Scientist: What is the target, and where does the binder sit on it?

Colleague: It is a Legionella protein, described as a macrophage killing protein with similarity to a conjugation protein. The site is a group of beta strands and their adjoining loops. All the structures and binding effects we discuss are inferred by computation, not observed.

Scientist: The target sequence is: MKTMHYIRFACAISLVISSLAYDYTDRDVLSWAQQTLMETLSASYNDKPADNEAIQKKYYSAAWDQMVNFFHEKLDLIRSQQLTLHPRPLTNPVIVASGQLAGFQSWRVDQIFNIPELRANIRFSVLVINAKPDEDPPFLIESLNMQVENY

The starting minibinder, 91 residues long, is: MDEEELEELIEELEEFLEEVRDKLLADPDAPVIEVYFQADIPFDPRDPAVRKILSALIQEIVDFLDSKDLPYYLKYDIEDNNIHLTFKRID

A model of the two together, with the target as the first chain:
């Protein structure tokens, strides 16, 4: 009797682990963050400004400016060597913090990428917020931190 | 919020950050660590200047966890002038 109640309670906790719903939500955030960073880092010497419009909309302006500054520092190399960048994830994306910020659910996602054409590894820490509830996906990169390691 | 009030908030949050760091180091094997903060100065976390400061606070804490190899997952709840941080050990 009591043993069966423990088992049912544990099963109920497992079912109530709406972590399947949280995992679904977390998984969507992680996938979106990785894809957004991959799209942003996939640059070519012949890119046009219009090619960045859709990607730029995924960033808050201050976060986008940091990304622009990174590419500005690498622009001479990319153009002089006619590079097309092929970023590669070195780690899986990981949520290292999450919570409510003024009623917006938010997640801080860490991930490391390699860009072999630049001989660089980039450690990202991005804050993703659910700021666009009427859109699919409803996510926006609110802020980011980049640590660039040249090798 | 005016510039003087923002500077006072920053000073309060710097003191809070030190408290958070001290608590994380004092019991680094604890399975859960909770820290609460209520600002003396009311702030609106929807204010962009305040949100920038709060985002920087969260980043500093995450950076600290990484620099000390403390395997904690941070959950935060910031509403009105209250900050509730929960650190859950993930190993």
């Amino acid at each position: 009797m009591k043993t069966m109640h423990y088992i049912r309670f544990a099963c109920a906790i497992s079912l109530v682990i709406s972590s399947l719903a949280y995992d679904y939500t977390d998984r969507d955030v992680l996938s979106w963050a990785q894809q957004t960073l991959m799209e942003t880092l996939s640059a070519s010497y012949n890119d046009k400004p219009a090619d960045n419009e859709a990607i730029q909309k995924k960033y808050y302006s201050a976060a986008w400016d940091q990304m622009v500054n990174f590419f500005h520092e690498k622009l001479d190399l990319i153009r002089s060597q006619q590079l097309t960048l092929h970023p590669r994830p070195l780690t899986n994306p990981v949520i290292v913090a999450s919570g409510q910020l003024a009623g917006f659910q938010s997640w801080r996602v860490d991930q490391i990428f390699n860009i072999p054409e630049l001989r660089a590894n980039i450690r990202f820490s991005v804050l993703v917020i659910n700021a666009k509830p009427d859109e699919d996906p409803p996510f926006l990169i609110e802020s980011l931190n980049m640590q660039v390691e040249n090798y | 919020m005016d510039e003087e009030e923002l500077e006072e908030l920053i000073e309060e949050l710097e003191e809070f950050l030190e408290e958070v760091r001290d608590k994380l180091l004092a019991d680094p094997d604890a399975p859960v660590i909770e820290v609460y903060f209520q600002a003396d100065i009311p702030f609106d976390p929807r204010d962009p200047a305040v949100r920038k400061i709060l985002s920087a606070l969260i980043q500093e804490i995450v950076d600290f966890l990484d620099s000390k190899d403390l395997p904690y997952y941070l959950k935060y709840d910031i509403e009105d002038n209250n900050i509730h941080l929960t650190f859950k050990r993930i190993d």

How do they meet?

Colleague: In the binder's second strand, L74, Y76 and I78 form backbone hydrogen bonds with target S98, Q100 and A102. From its second helix, R51 forms a salt bridge with target E142, Q59 hydrogen bonds to target R108 and S125, and V62 rests against target V96. Each round alters the best design so far, the template.

Scientist: What does the substitution I78V do in that strand?

Colleague: Predicted binding is about the same. Valine keeps the backbone bonds to target Q100 and A102 and the contact with L101, so isoleucine's extra carbon seems dispensable. The template keeps I78.

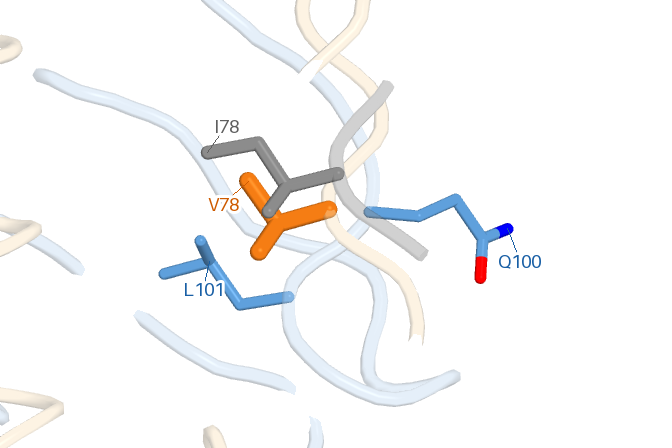
I78V beside target Q100 and L101, with the old side chain gray, the new one orange and target residues blue. These views use one predicted model apiece and draw its polar contacts as dashes; the text goes by what most predictions agree on, which may be fewer bonds.

Scientist: And Y76E, in the same strand?

Colleague: It is expected to hurt greatly and is dropped. Tyrosine lies along target A97 through Q100 and hydrogen bonds to target S106. With glutamate, the binder has no reliable placement. A small charged side chain probably cannot replace a broad ring on that surface.

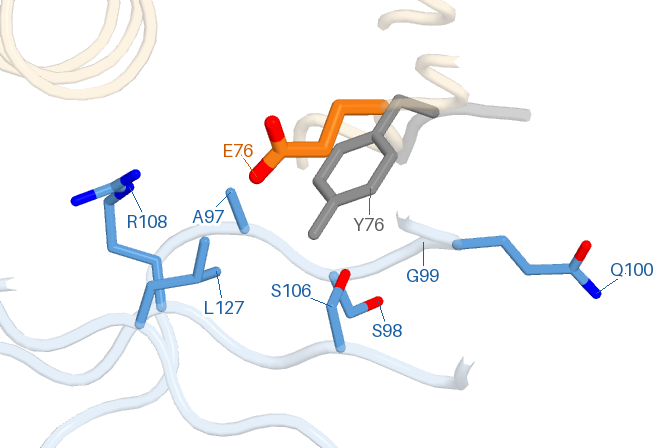
Y76E with target A97 through Q100, S106, R108 and L127.

Scientist: What about Y73H+K75Q?

Colleague: The prediction is essentially unchanged, and the template stays. Histidine preserves the hydrogen bond to target S98 while leaning on target A97 in place of I95. Binder position 75 only grazes S98 with either side chain, so it seems to have little to lose.

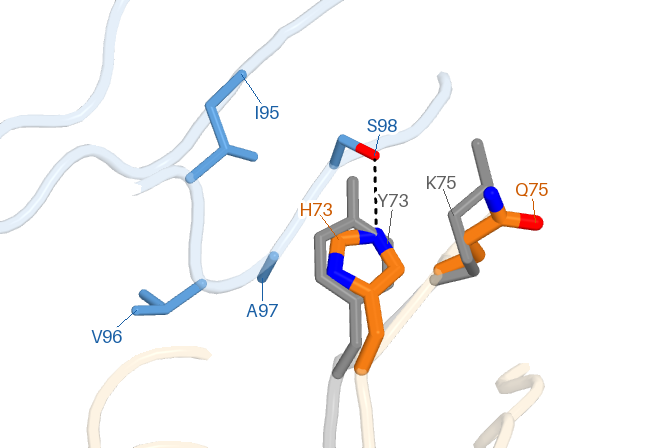
Y73H+K75Q beside target I95 through S98.

Scientist: How does P45I+Y73K fare?

Colleague: It comes out ahead in the prediction and becomes the template. In a binder loop, P45 touches target A102, whereas isoleucine also reaches the hydrophobic L101. Lysine gives up tyrosine's contacts with target I95 and S98 for a salt bridge to target D26, and binder R51 gains a hydrogen bond to target Y60. Either the added packing or the charge pairing could be responsible.

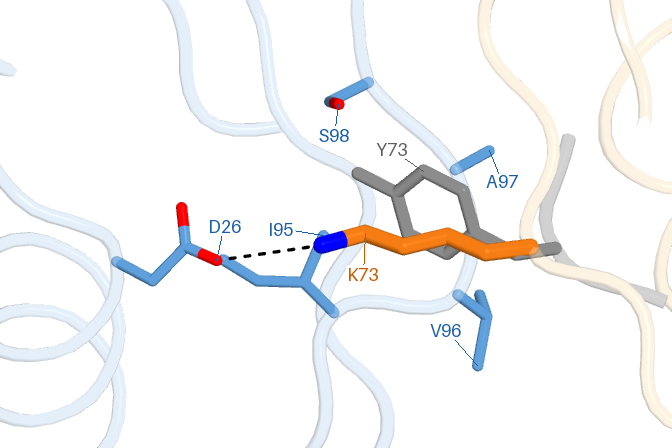
Y73K with target D26 and I95 through S98.

Scientist: Back in the strand, what happens with L74I+Y76V?

Colleague: The calculation strongly disfavors it, so it is set aside. Binder L74 sits against target A97, and Y76 now spans target A97 through L101, but the variant cannot be placed with confidence. Isoleucine and valine generally suit strands, which suggests that side-chain shape and reach matter more here than strand preference.

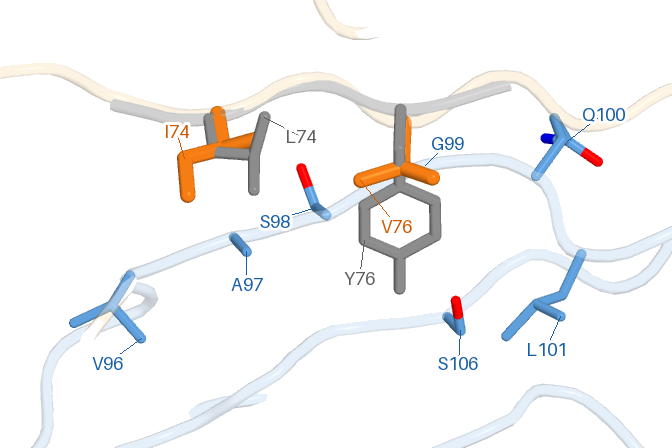
L74I+Y76V laid onto the template's pose, beside target V96 through L101 and S106.

Scientist: And I45A+Y76H?

Colleague: It is predicted to bind worse and is not kept. Alanine touches target A102 but no longer L101. Histidine retains the strand pairing and the hydrogen bond to target S106, yet its packing shrinks to target S98 and G99. The binder shifts and picks up other contacts, including L54 against target L101. Both substitutions remove nonpolar surface, a plausible cost that cannot be assigned to just one.

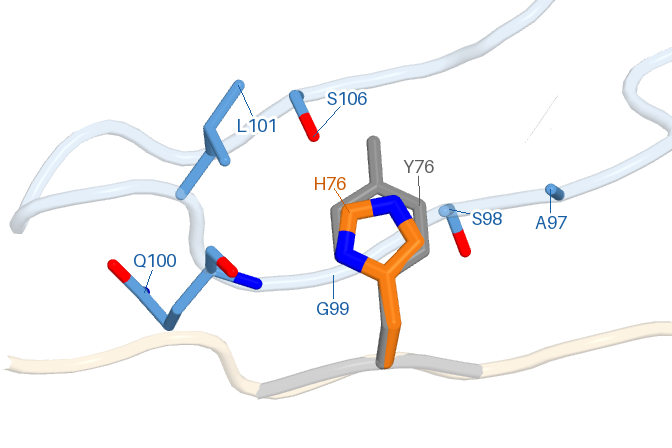
Y76H with the old binder laid onto the new pose, beside target A97 through L101 and S106.

Scientist: What does L54K+Q59R do in the second helix?

Colleague: It comes out level in the prediction, leaving the template alone. Binder L54 only brushes target L101, and lysine finds no lasting partner. Arginine loses glutamine's hydrogen bonds to target R108 and S125 and hardly meets R108, which shares its charge. Gains elsewhere, such as binder Y76 packing against target S106, may compensate.

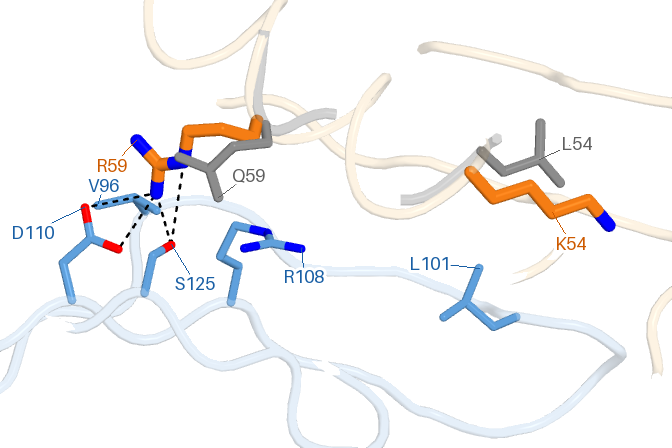
L54K+Q59R with target V96, L101, R108, D110 and S125.

Scientist: How about Q59H+Y76F?

Colleague: This pair is predicted to bind far better and becomes the template. Histidine hydrogen bonds to target R108, as glutamine does, adds a bond to target S143 and packs against S125. Phenylalanine keeps the strand pairing and still covers target A97 through Q100, but without a hydroxyl it rests against S106 instead of hydrogen bonding. Target R108 also gains a salt bridge from binder D63 and packing from V62, while binder S55 loses hydrogen bonds. The rearrangement around R108 and the less polar ring could both contribute.

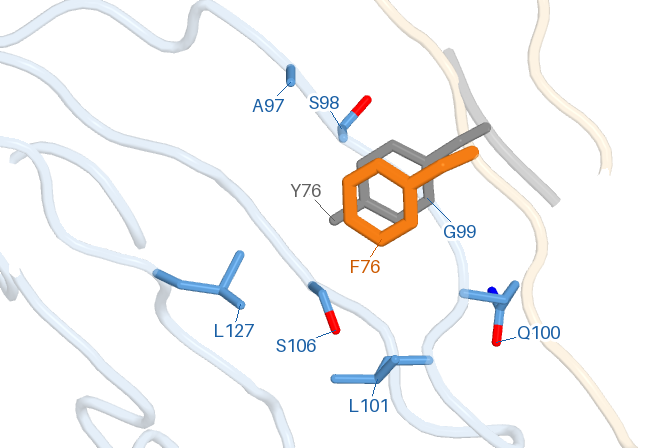
Y76F with target A97 through L101, S106 and L127.

Scientist: What comes of V62T+L74A?

Colleague: By the model, it is much less likely to bind, and it is discarded. Threonine keeps valine's contact with target V96 but loses R108. Alanine still touches target A97 and pairs with S98, though with less hydrophobic bulk. Binder H59 lets go of target R108 and S125, while S55 regains hydrogen bonds. The substitutions may unsettle how the helix sits, but their effects are not separated.

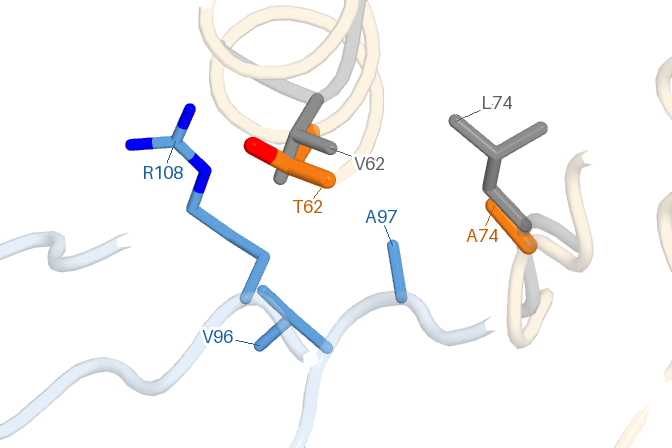
V62T+L74A beside target V96, A97 and R108.

Scientist: And the round with K75R+F76Y?

Colleague: It comes out behind in the prediction, so K75 and F76 stay. Arginine, like lysine, only skims the target. Tyrosine restores the hydrogen bond to target S106 in place of phenylalanine's packing. That bond may not repay the cost of stripping water from the hydroxyl, although K75R could share the blame.

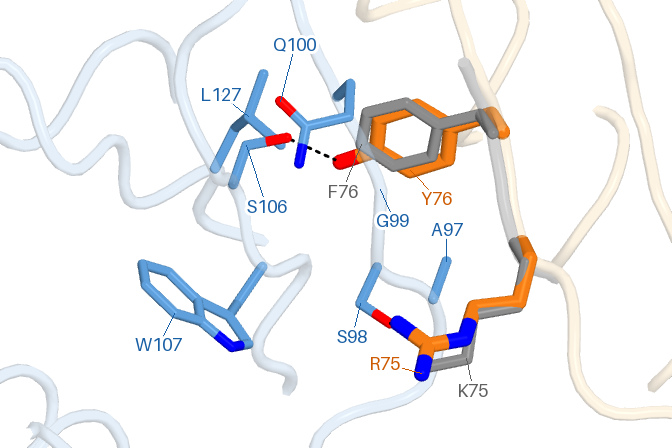
K75R+F76Y with target A97 through Q100, S106, W107 and L127.

Scientist: What does L74N do on its own?

Colleague: It is expected to hurt badly, and leucine stays. The template's contact with target A97 and backbone bond to S98 give way to a complex too uncertain to interpret. Asparagine is close to leucine in size but polar and less suited to strands, so this position probably needs hydrophobic character, strand stability or both.

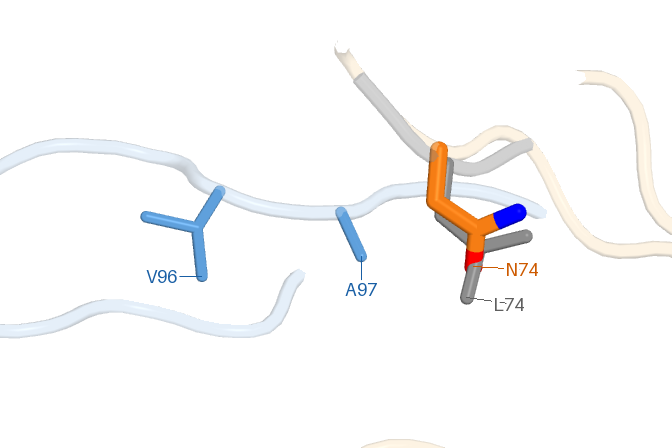
L74N beside target V96 and A97.

Scientist: How does H59Y+D77L compare?

Colleague: The calculation disfavors it, and the template holds. Tyrosine lies against target R108, S125 and N145 and hydrogen bonds to Q147, but histidine's bonds to target R108 and S143 disappear, as does binder D63's salt bridge. In the binder strand, position 77 scarcely reaches target Q100 either way. The lost polar contacts are the likelier cause.

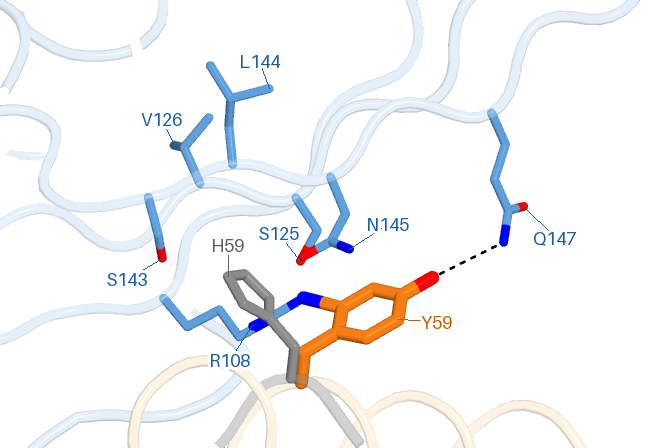
H59Y with target R108, S125, S143, N145 and Q147.

Scientist: What about V62W, along the helix?

Colleague: It is predicted to bind far worse and is rejected. Valine fits against target V96 and R108, whereas tryptophan yields no dependable arrangement of the two proteins. Its double ring is probably too large for the space between helix and target.

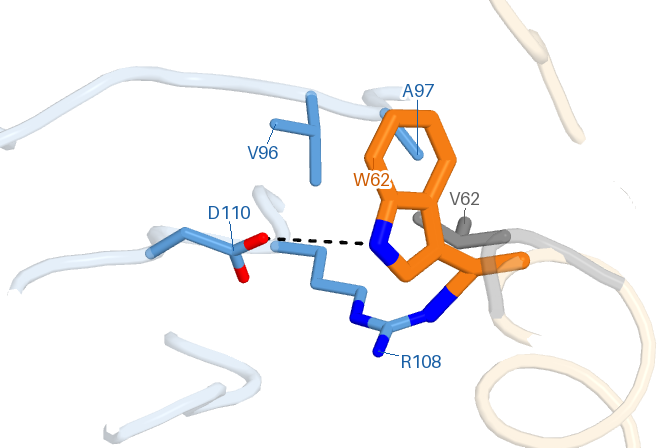
V62W with target V96, A97, R108 and D110.

Scientist: And its neighbor, I61S?

Colleague: The calculation strongly favors it, making it the template. Neither isoleucine nor serine has a persistent target contact here, and the only gain is binder I45 meeting target F104. The contacts do not explain so large an effect, though a subtle change within the binder is possible.

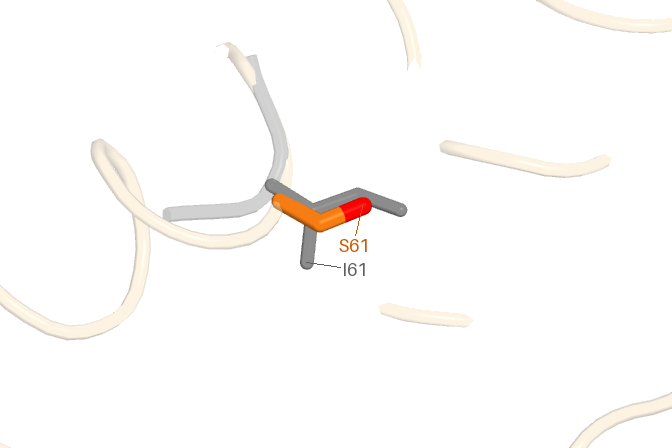
I61S, with no target residue close enough to be drawn.

Scientist: What does H59Y do alone on this template?

Colleague: It falls far behind in the prediction, so histidine remains. Tyrosine touches target R108 and S125 but lacks the hydrogen bonds to R108 and S143. Here the loss belongs to this one substitution, suggesting that histidine's compact ring places its polar atoms where tyrosine cannot.

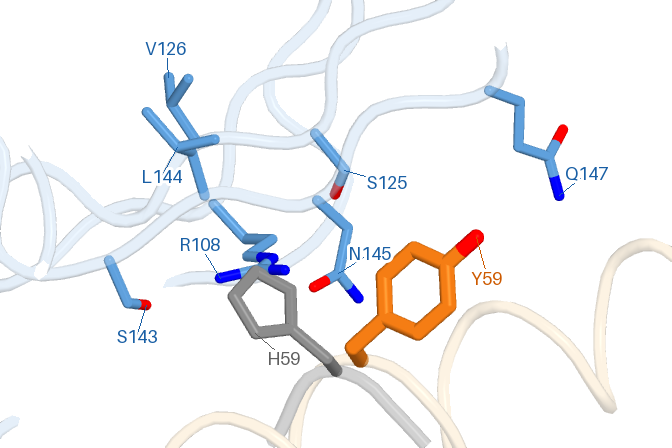
H59Y beside target R108, S125, V126 and S143 through N145.

Scientist: How does L74E+F76L turn out?

Colleague: It is far less likely to bind, by the model, and is not carried forward. The template's L74 and F76 together cover target A97 through Q100 and S106, while the variant finds no trustworthy position. Adding charge at one site and removing the ring at the other could each undermine that packing.

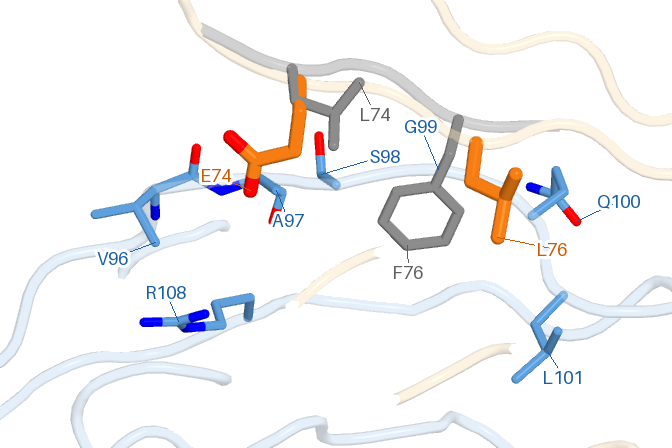
L74E+F76L laid onto the template's pose, beside target V96 through L101 and R108.

Scientist: And V62Q?

Colleague: Expected binding hardly moves, and valine stays. Glutamine touches the same target V96 and R108. Binder D66 gains a salt bridge to R108, and K73 a hydrogen bond to the backbone of target I95, without a net advantage. The position apparently tolerates polarity in a slender, flexible side chain.

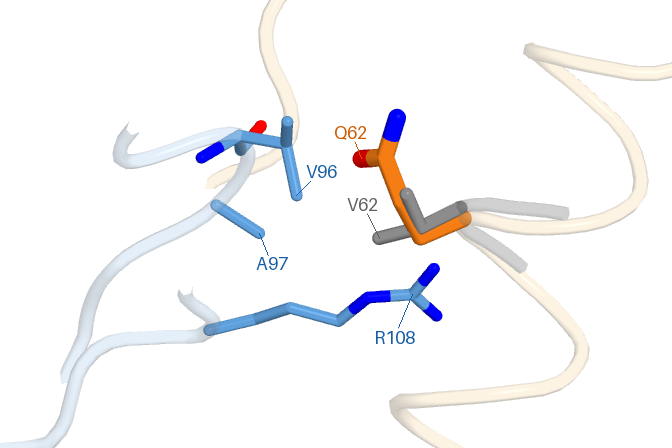
V62Q beside target V96, A97 and R108.

Scientist: Which design is best overall?

Colleague: The one carrying P45I+Q59H+I61S+Y73K+Y76F, which has a confidently modelled interface and is predicted to bind far better than the start. Its sequence is: MDEEELEELIEELEEFLEEVRDKLLADPDAPVIEVYFQADIPFDIRDPAVRKILSALIHESVDFLDSKDLPYKLKFDIEDNNIHLTFKRID

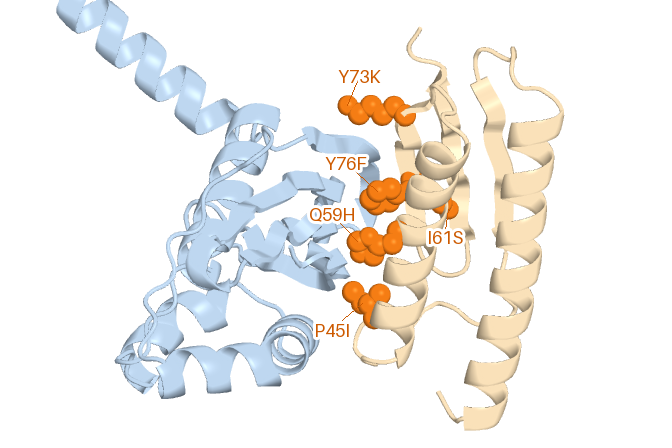
The final complex, with the target pale blue, the binder pale orange and side chains that differ from the start as orange spheres.

Scientist: So what does this target want from a binder?

Colleague: The predictions favor a strand paired with the backbone of target S98, Q100 and A102. On it, binder position 74 suits leucine against target A97, and position 76 suits an aromatic ring, with phenylalanine in the best designs. Position 78 accepts isoleucine or valine.

On the helix, they favor histidine at 59, bonding to target R108 and S143, and valine or glutamine at 62. Binder D63 and R51 supply salt bridges to target R108 and E142, respectively, and serine is favored over isoleucine at 61 for unclear reasons. I45 and K73 are favored as a pair. In the final model, I45 lies against target A102 and F104, while K73 rests on target I95 without its earlier salt bridge.

The predictions argue against asparagine at binder position 74, glutamate at 76, tyrosine at 59 and tryptophan at 62. More broadly, every variant that replaces L74 or removes the six-membered ring at 76 is expected to bind worse.